# Nanobody mutations against a Streptomyces PaaX-like protein

The target is a PaaX-like C-terminal domain-containing protein from Streptomyces.

Target sequence, possibly a single domain: MVRYLRFFFEAGVDTPLWPEDMDSEYGYPCDLERLPISPALRAELARLSTWYQSSIDWEYPPNPSPWTGLEQQLFKEQAHTALESLRDELGAEWKVRDESLL

Starting nanobody, numbered sequentially along the chain: QVQLQESGGGLVQAGGSLRLSCAASGRSLRRYDMGWFRQAPGKEREFVAAVFSSGINTYNADSVKGRFTISRDNAKNTVSLQMNSLKPEDTAVYYCAAWRLDVVLGETEVYWGQGTQVTVSS

The two are predicted to dock like this:
């Protein structure tokens, strides 16, 4: 049986990993300790989520991101690397849909 | 194109409550953050509250924290603002907005409603 996850970053949320359903046994968003992934990858996903929060102008959220073009590119590259590591660690029993739009 | 229509504004006494609603049409906003902004005469438009795309997280401006509650219903494509303990300083035109940050381009796609008047009397 293949299990599905969604990958996207959200304002105010400390992980980019989400189940398909809100009543998932893995949590909404996912509790990363319930997934078969390494502590190093859990830490990396948390780091990226924290970094993502700085992309938002918290005084006026619809404003353009305060990130520079370099910061945008670096975040995109590191998020894609983390997604590939996630797919590798989870293996064939899992499918991760990239909804991050990066 | 997305069109936003506010409703629920009006005149209310201080200490009272109002519920604003914003209906969106044109397409689904499930990937958009939504929120409320307000503009009093002679002042710049200011942020009031946001509910982010998943619906689990909200963020309120300090001036309304504890008094206003934002919520969204993606099935009905609506966002609402419950305003309690209203003060004369809350008098303003309230605007609904939907926005989506494009992190790759560093740009934000934003849609605005036409506004609804809220007047809080002493």
């Amino acid at each position: 049986m293949v299990r599905y996850l969604r990958f996207f970053f959200e304002a105010g949320v400390d992980t980019p990993l989400w189940p398909e359903d809100m009543d998932s046994e893995y949590g909404y968003p996912c509790d990363l300790e319930r997934l078969p992934i390494s502590p190093a990858l859990r830490a990396e996903l948390a780091r990226l989520s924290t970094w993502y929060q700085s992309s938002i102008d918290w005084e006026y959220p619809p404003n353009p991101s305060p990130w520079t073009g370099l910061e945008q590119q670096l975040f995109k590259e590191q998020a894609h690397t983390a997604l590939e590591s996630l797919r590798d660690e989870l293996g064939a029993e899992w499918k991760v849909r990239d909804e991050s739009l990066l | 194109q997305v069109q936003l229509q506010e409703s629920g504004g009006g005149l209310v006494q201080a200490g009272g409550s109002l519920r604003l609603s914003c209906a969106a049409s044109g397409r689904s906003l499930r990937r958009y953050d939504m929120g409320w902004f307000r503009q009093a005469p002679g002042k710049e438009r200011e942020f009031v509250a946001a509910v982010f795309s998943s619906g689990i997280n909200t963020y309120n401006a300090d001036s309304v924290k504890g008094r206003f509650t934002i919520s969204r219903d993606n099935a009905k494509n609506t966002v609402s603002l419950q305003m309690n303990s209203l003060k004369p300083e809350d008098t303003a035109v309230y605007y609904c907005a939907a926005w989506r940050l494009d992190v790759v381009l560093g740009e934000t796609e934003v849609y605005w409603g036409q506004g609804t008047q809220v007047t809080v009397s002493s």

All structures and binding effects here are computed, and only experiments could confirm them.

## Ile56→Val + Leu105→Arg

The binder's Ile56, in CDR2, rests against target Val13, Trp18, Tyr28 and Pro29, while its Leu105, in CDR3, grazes target Gln72. The mutant is expected to enhance affinity and becomes the best design so far. Val56 keeps most of the hydrophobic patch and Arg105 stays peripheral, so the contacts do not explain the gain.

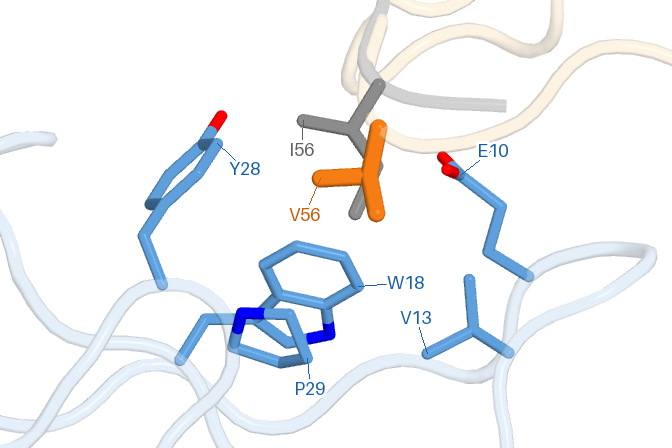
Ile56→Val, with the old side chain gray, the new one orange, and target residues including Val13, Trp18, Tyr28 and Pro29 blue. The close-ups each come from a single predicted structure, whose polar contacts are dashed; only those that persist from model to model count as bonds in the text.

## Ser53→Arg + Thr108→Leu

Ser53 in CDR2 hydrogen-bonds to target Glu10, and Thr108 in CDR3 to the backbone of target Pro62 and Asn63. Replacing both is expected to hurt. Arg53 forms a salt bridge with target Glu99 but approaches the target's positive Arg6, and Leu108 keeps only packing contacts. Repulsion and lost hydrogen bonds may both contribute.

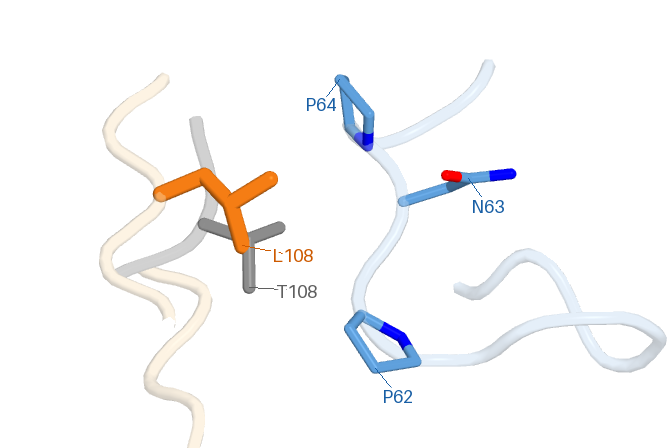
Thr108→Leu beside target Pro62, Asn63 and Pro64.

## Ser53→Ala + Gly55→Asn

Ser53 hydrogen-bonds to target Glu10, which its CDR2 neighbor Gly55 only brushes. This pair is predicted to be advantageous and is carried forward. Both new residues touch Glu10 lightly, and the binder's Asp33 no longer lies near that carboxylate. Relief of charge repulsion may outweigh the lost bonds.

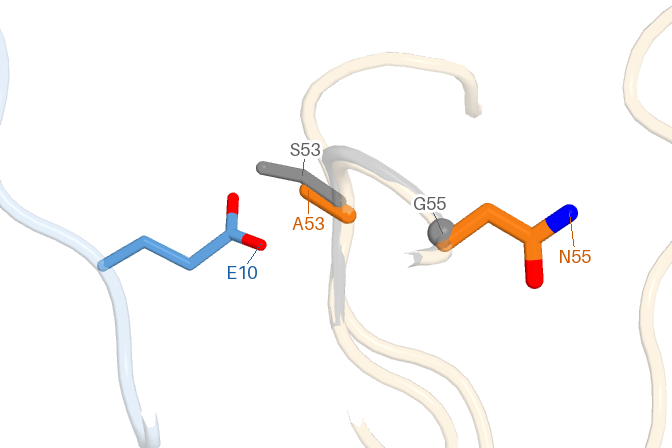
Ser53→Ala + Gly55→Asn near target Glu10.

## Ala53→Arg + Thr108→Val

Ala53 skims target Glu10, and Thr108 bonds to the backbone of target Pro62 and Asn63. The mutant is expected to be a weaker binder than the best design so far. Arg53 gains a salt bridge to Glu10, while Val108 still meets Pro62. Valine has threonine's shape without its hydroxyl, so the missing hydrogen bonds are a plausible cost.

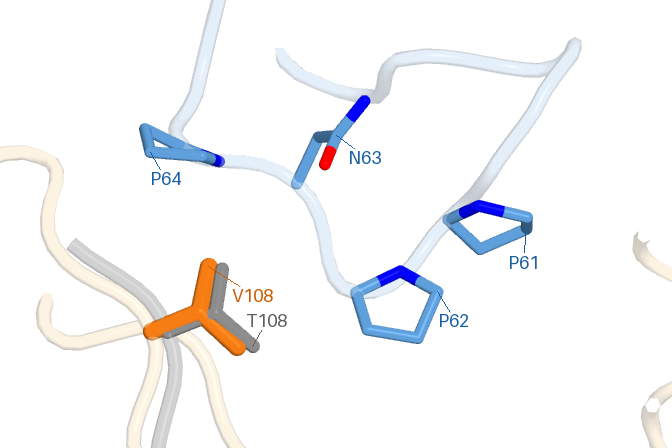
Thr108→Val along target Pro61 to Pro64.

## Val103→Thr + Val110→Leu

In CDR3, Val103 lies against target Tyr52 and Trp67, and Val110 against target Pro62. Together the mutations are predicted to diminish binding. Leu110 retains the proline contact, but Thr103 finds no steady partner, perhaps because a hydroxyl is poorly suited to that aromatic surface.

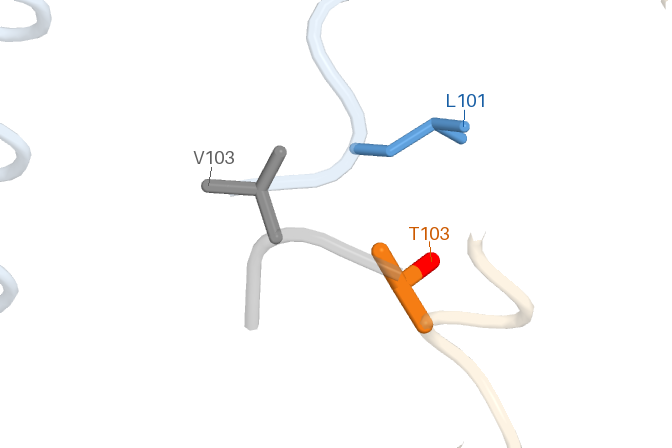
Val103→Thr near target Leu101, with the old binder superimposed on the new pose.

## Phe52→Asn + Arg105→Tyr

Phe52 in CDR2 contacts target Glu10, Ala11 and Trp58; Arg105 just reaches target Gln72. The pair is predicted to be tolerated, with no clear gain, and is not kept. Asn52 gives up Trp58 but hydrogen-bonds to the Ala11 backbone, possibly an even trade. Tyr105 remains peripheral.

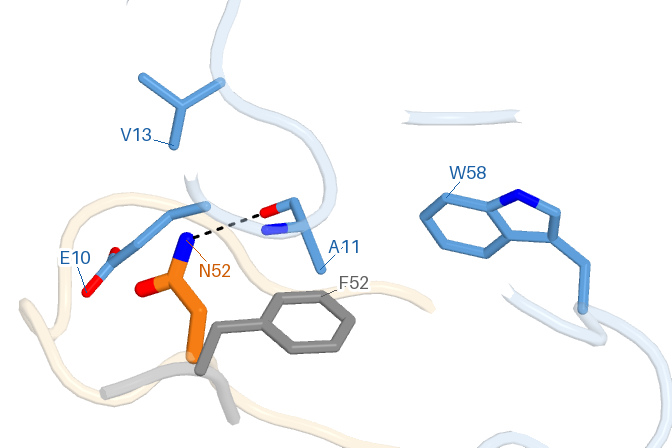
Phe52→Asn among target Glu10, Ala11, Val13 and Trp58.

## Ser54→Gly + Val56→Leu

Ser54 in CDR2 hydrogen-bonds to target Glu10 and Tyr28 and touches Trp18. In the best design so far, Val56 covers target Val13, Trp18, Tyr28 and Pro29. Changing both is expected to reduce affinity sharply. Gly54 keeps only a backbone bond to Glu10 and Leu56 has no stable contact, suggesting that adjacent polar and hydrophobic anchors loosen together.

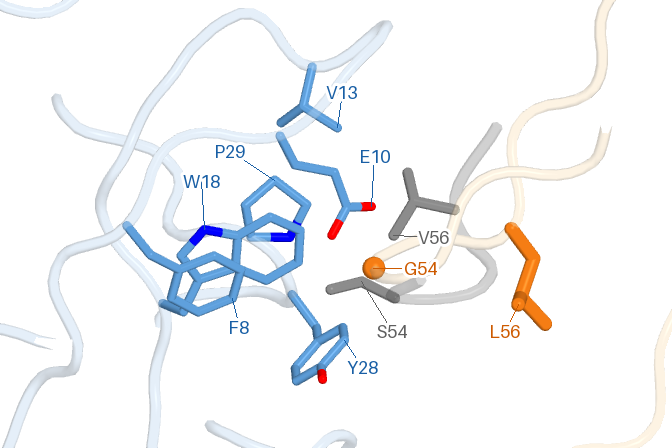
Ser54→Gly + Val56→Leu with target Glu10, Val13, Trp18, Tyr28 and Pro29.

## Ser54→Asp + Leu101→Asp

Ser54 bonds to target Glu10, while the binder's Leu101, in CDR3, lightly touches target Tyr52, Ser55, Ile56 and Ser65. The two aspartates are predicted to be severely damaging. The nanobody can no longer be placed reliably, so its contacts are unknown, although repulsion between Asp54 and target Glu10 is a reasonable suspicion.

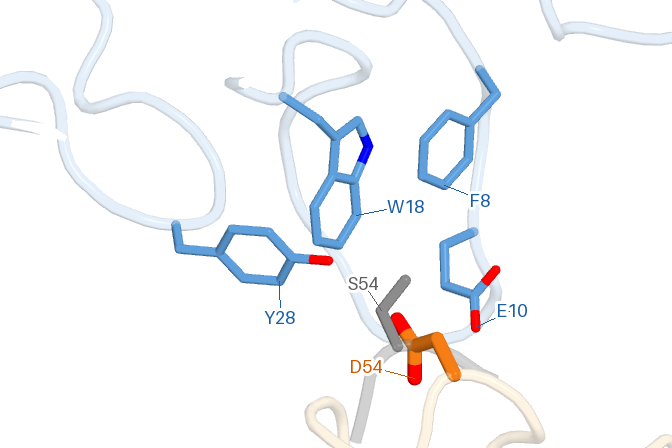
Ser54→Asp with target Phe8, Glu10, Trp18 and Tyr28.

## Val56→Ile + Val110→Phe

Val56 occupies the patch around target Trp18, and Val110 leans on target Pro62. This mutant is expected to be a much weaker binder. No dependable binding geometry emerges. Because the starting design accommodates Ile56, the bulky Phe110 is the likelier cause, though it is not tested alone.

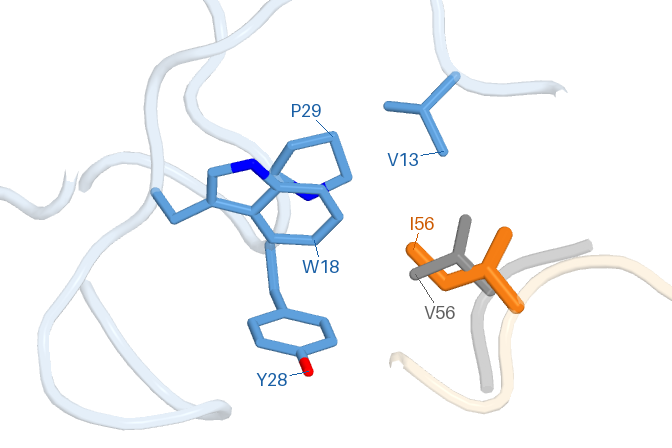
Val56→Ile with target Val13, Trp18, Tyr28 and Pro29.

## Ala53→Gln + Val104→Thr

Ala53 makes glancing contact with target Glu10, and Val104 in CDR3 meets target Leu102. Predicted binding is essentially unchanged, so the best design so far stands. Gln53 only brushes target Phe8 and Glu10, and Thr104 preserves the leucine contact, probably because it resembles valine in shape.

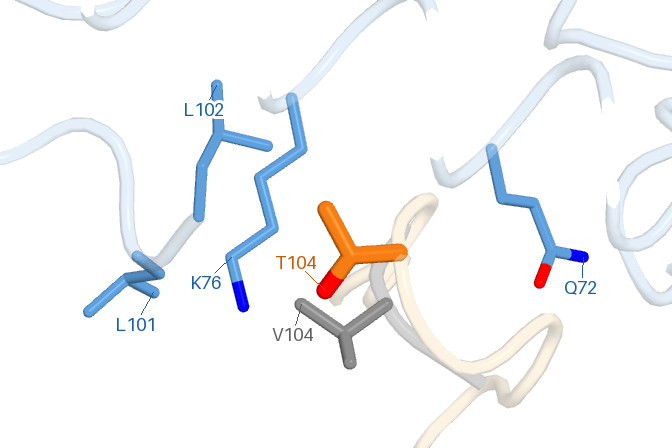
Val104→Thr near target Gln72, Lys76, Leu101 and Leu102.

## Ala53→Lys + Val56→Leu

Ala53 sits at the edge of target Glu10, while Val56 spans the target's hydrophobic patch. The combination is expected to hurt considerably. Lys53 reaches target Phe8 but forms no salt bridge. Leu56 holds target Trp18 and Pro29 while losing Val13 and Tyr28, again suggesting that leucine fits less well than a β-branched residue.

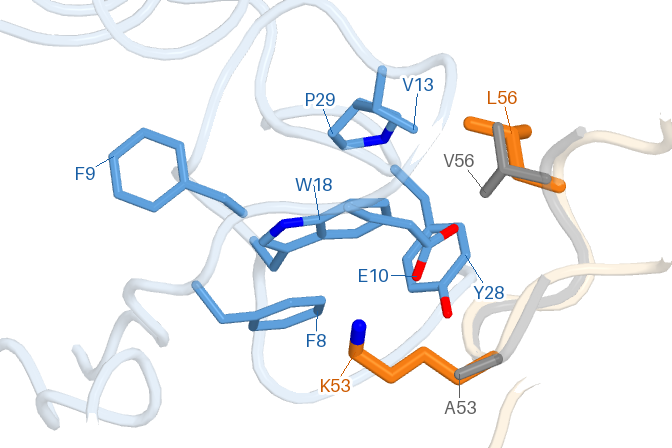
Ala53→Lys + Val56→Leu with target Phe8, Glu10, Val13, Trp18, Tyr28 and Pro29.

## Ser54→Leu + Leu101→Val

Ser54 offers its hydroxyl to target Glu10, and binder Leu101 loosely borders target Tyr52 and Ser65. These mutations are predicted to diminish binding greatly. The modelled complex is too uncertain to show contacts, but leucine cannot replace the hydroxyl's hydrogen bond and may crowd the site.

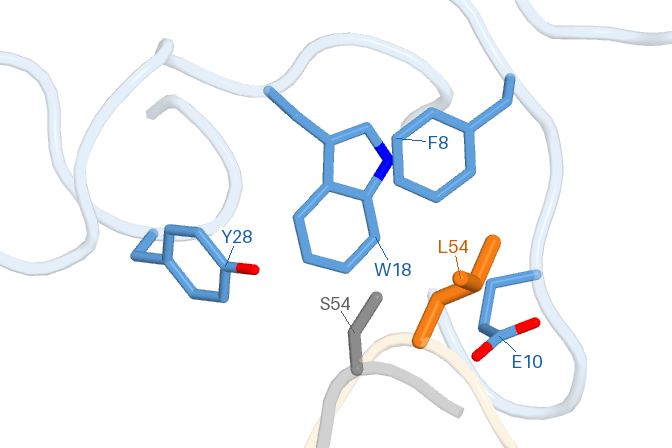
Ser54→Leu with target Phe8, Glu10, Trp18 and Tyr28.

## Phe52→Val + Ser54→Phe

Phe52 lies across target Glu10, Ala11 and Trp58, and Ser54 bonds to the same glutamate. A far weaker binder is expected. Again there is no trustworthy pose. Removing one ring and adding another at a small polar site may spoil the fit of CDR2.

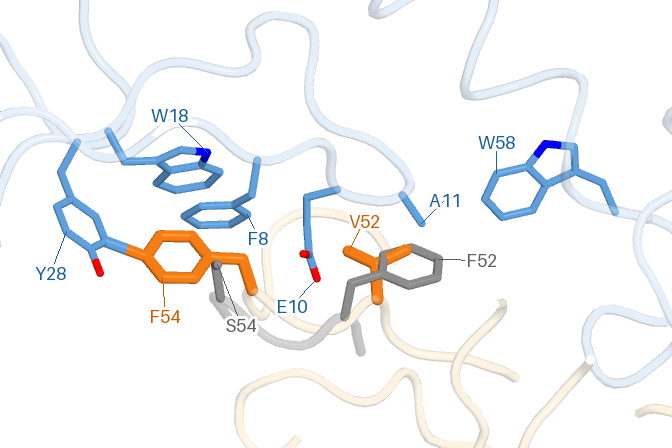
Phe52→Val + Ser54→Phe with target Glu10, Ala11, Trp18, Tyr28 and Trp58.

## Phe52→Pro + Val103→Lys

Both original residues touch target aromatics: Phe52 meets Trp58, and Val103 meets Tyr52 and Trp67. Their replacement is predicted to be highly damaging. Pro52 retains only target Glu10, and Lys103 lies instead against target Leu101 and Leu102. Binder Tyr59 gains hydrogen bonds to the target backbone, apparently too little to repay the lost packing.

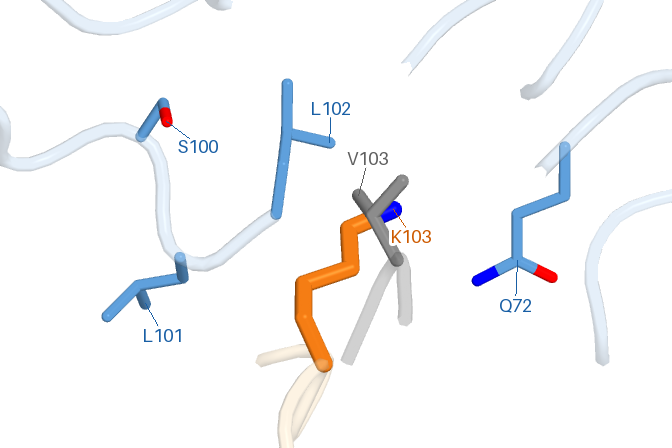
Val103→Lys near target Gln72, Leu101 and Leu102, with the old binder superimposed on the new pose.

## Ala53→Gly + Ser54→Tyr

Ala53 scarcely contacts target Glu10, whereas Ser54 engages it through backbone and side chain. The mutant is expected to reduce affinity substantially. Tyr54 reaches target Phe8 but keeps only the backbone bond to Glu10, and binder Val56 loses target Trp18 and Tyr28. The large ring, or glycine's flexibility, may displace the loop.

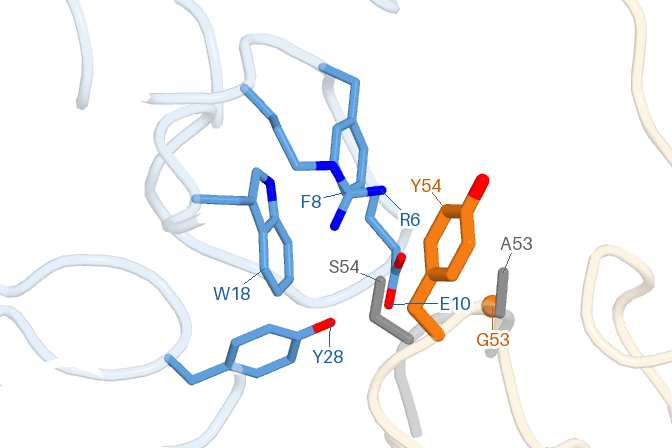
Ala53→Gly + Ser54→Tyr with target Phe8, Glu10, Trp18 and Tyr28.

## Phe52→Met + Leu101→Phe

Phe52 touches target Glu10, Ala11 and Trp58, while binder Leu101 makes only faint contacts around target Ser55. The pair is expected to hurt. Phe101 settles against target Tyr52, Ser55, Ser65 and Trp67, but Met52 loses target Trp58 and framework Phe47 loses target Tyr60. Losses elsewhere seem to outweigh the fuller local packing.

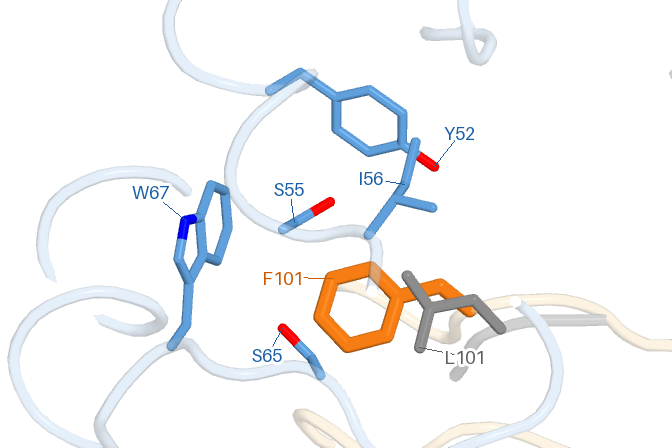
Leu101→Phe among target Tyr52, Ser55, Ile56, Ser65 and Trp67.

## Ala53→Leu + Arg105→Lys

Ala53 and Arg105 only graze target Glu10 and Gln72, respectively. Mutating them is predicted to diminish binding strongly. Leu53 presses against Glu10, and Lys105 has no persistent contact. Leucine might shield the carboxylate from water, but these small contact changes do not readily explain so large a loss.

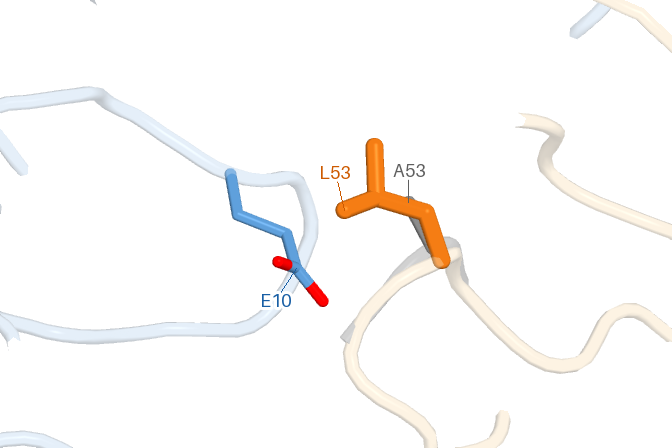
Ala53→Leu beside target Glu10.

## Asn57→Ser + Val104→Thr

Asn57 in CDR2 touches target Gly12 and hydrogen-bonds to its backbone; Val104 rests on target Leu102. This mutant is predicted to boost binding greatly, and both mutations are kept. Ser57 stays against Gly12 without the hydrogen bond, and Thr104 still meets Leu102. Since Val104→Thr appears earlier in a neutral pair, Ser57 is the likelier contributor, although it is not isolated and the contacts do not explain the gain.

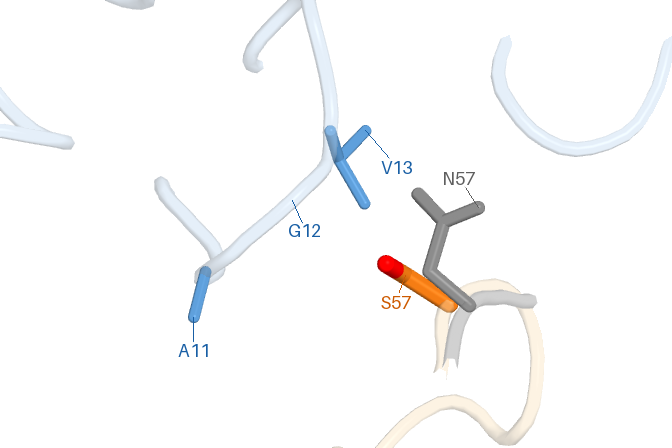
Asn57→Ser beside target Ala11, Gly12 and Val13.

## The resulting design

The best design overall carries Ser53→Ala + Gly55→Asn + Ile56→Val + Asn57→Ser + Val104→Thr + Leu105→Arg. It is expected to be a much stronger binder than the starting nanobody, and its interface is modelled with confidence.

Final sequence: QVQLQESGGGLVQAGGSLRLSCAASGRSLRRYDMGWFRQAPGKEREFVAAVFASNVSTYNADSVKGRFTISRDNAKNTVSLQMNSLKPEDTAVYYCAAWRLDVTRGETEVYWGQGTQVTVSS

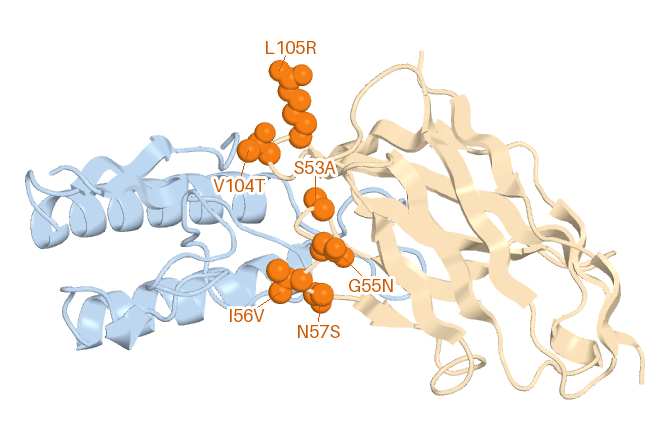
The final complex, with the target pale blue, the binder pale orange and mutated side chains as orange spheres.

## What this target wants from a binder

In CDR2, the predictions favor Ser54 bonded to target Glu10 and Tyr28, a β-branched Val56 on the patch around target Trp18, and small residues at 53 and 57. Phe52 and Tyr59 cover target Trp58, though asparagine appears tolerable at 52.

Binder Phe37, Phe47, Trp99 and Val110 supply hydrophobic surfaces for the target's Tyr60–Pro62 stretch, and Thr108 adds hydrogen bonds to the target backbone. Nonpolar Val103 suits target Tyr52 and Trp67, while binder position 104 accepts valine or threonine.

With the caution that every mutation comes paired, the predictions disfavor replacing Ser54, leucine at 56, polar residues at 103, losing the hydroxyl at 108, and a bulky ring at 110. They also disfavor arginine, lysine or leucine at 53, even where these add contacts.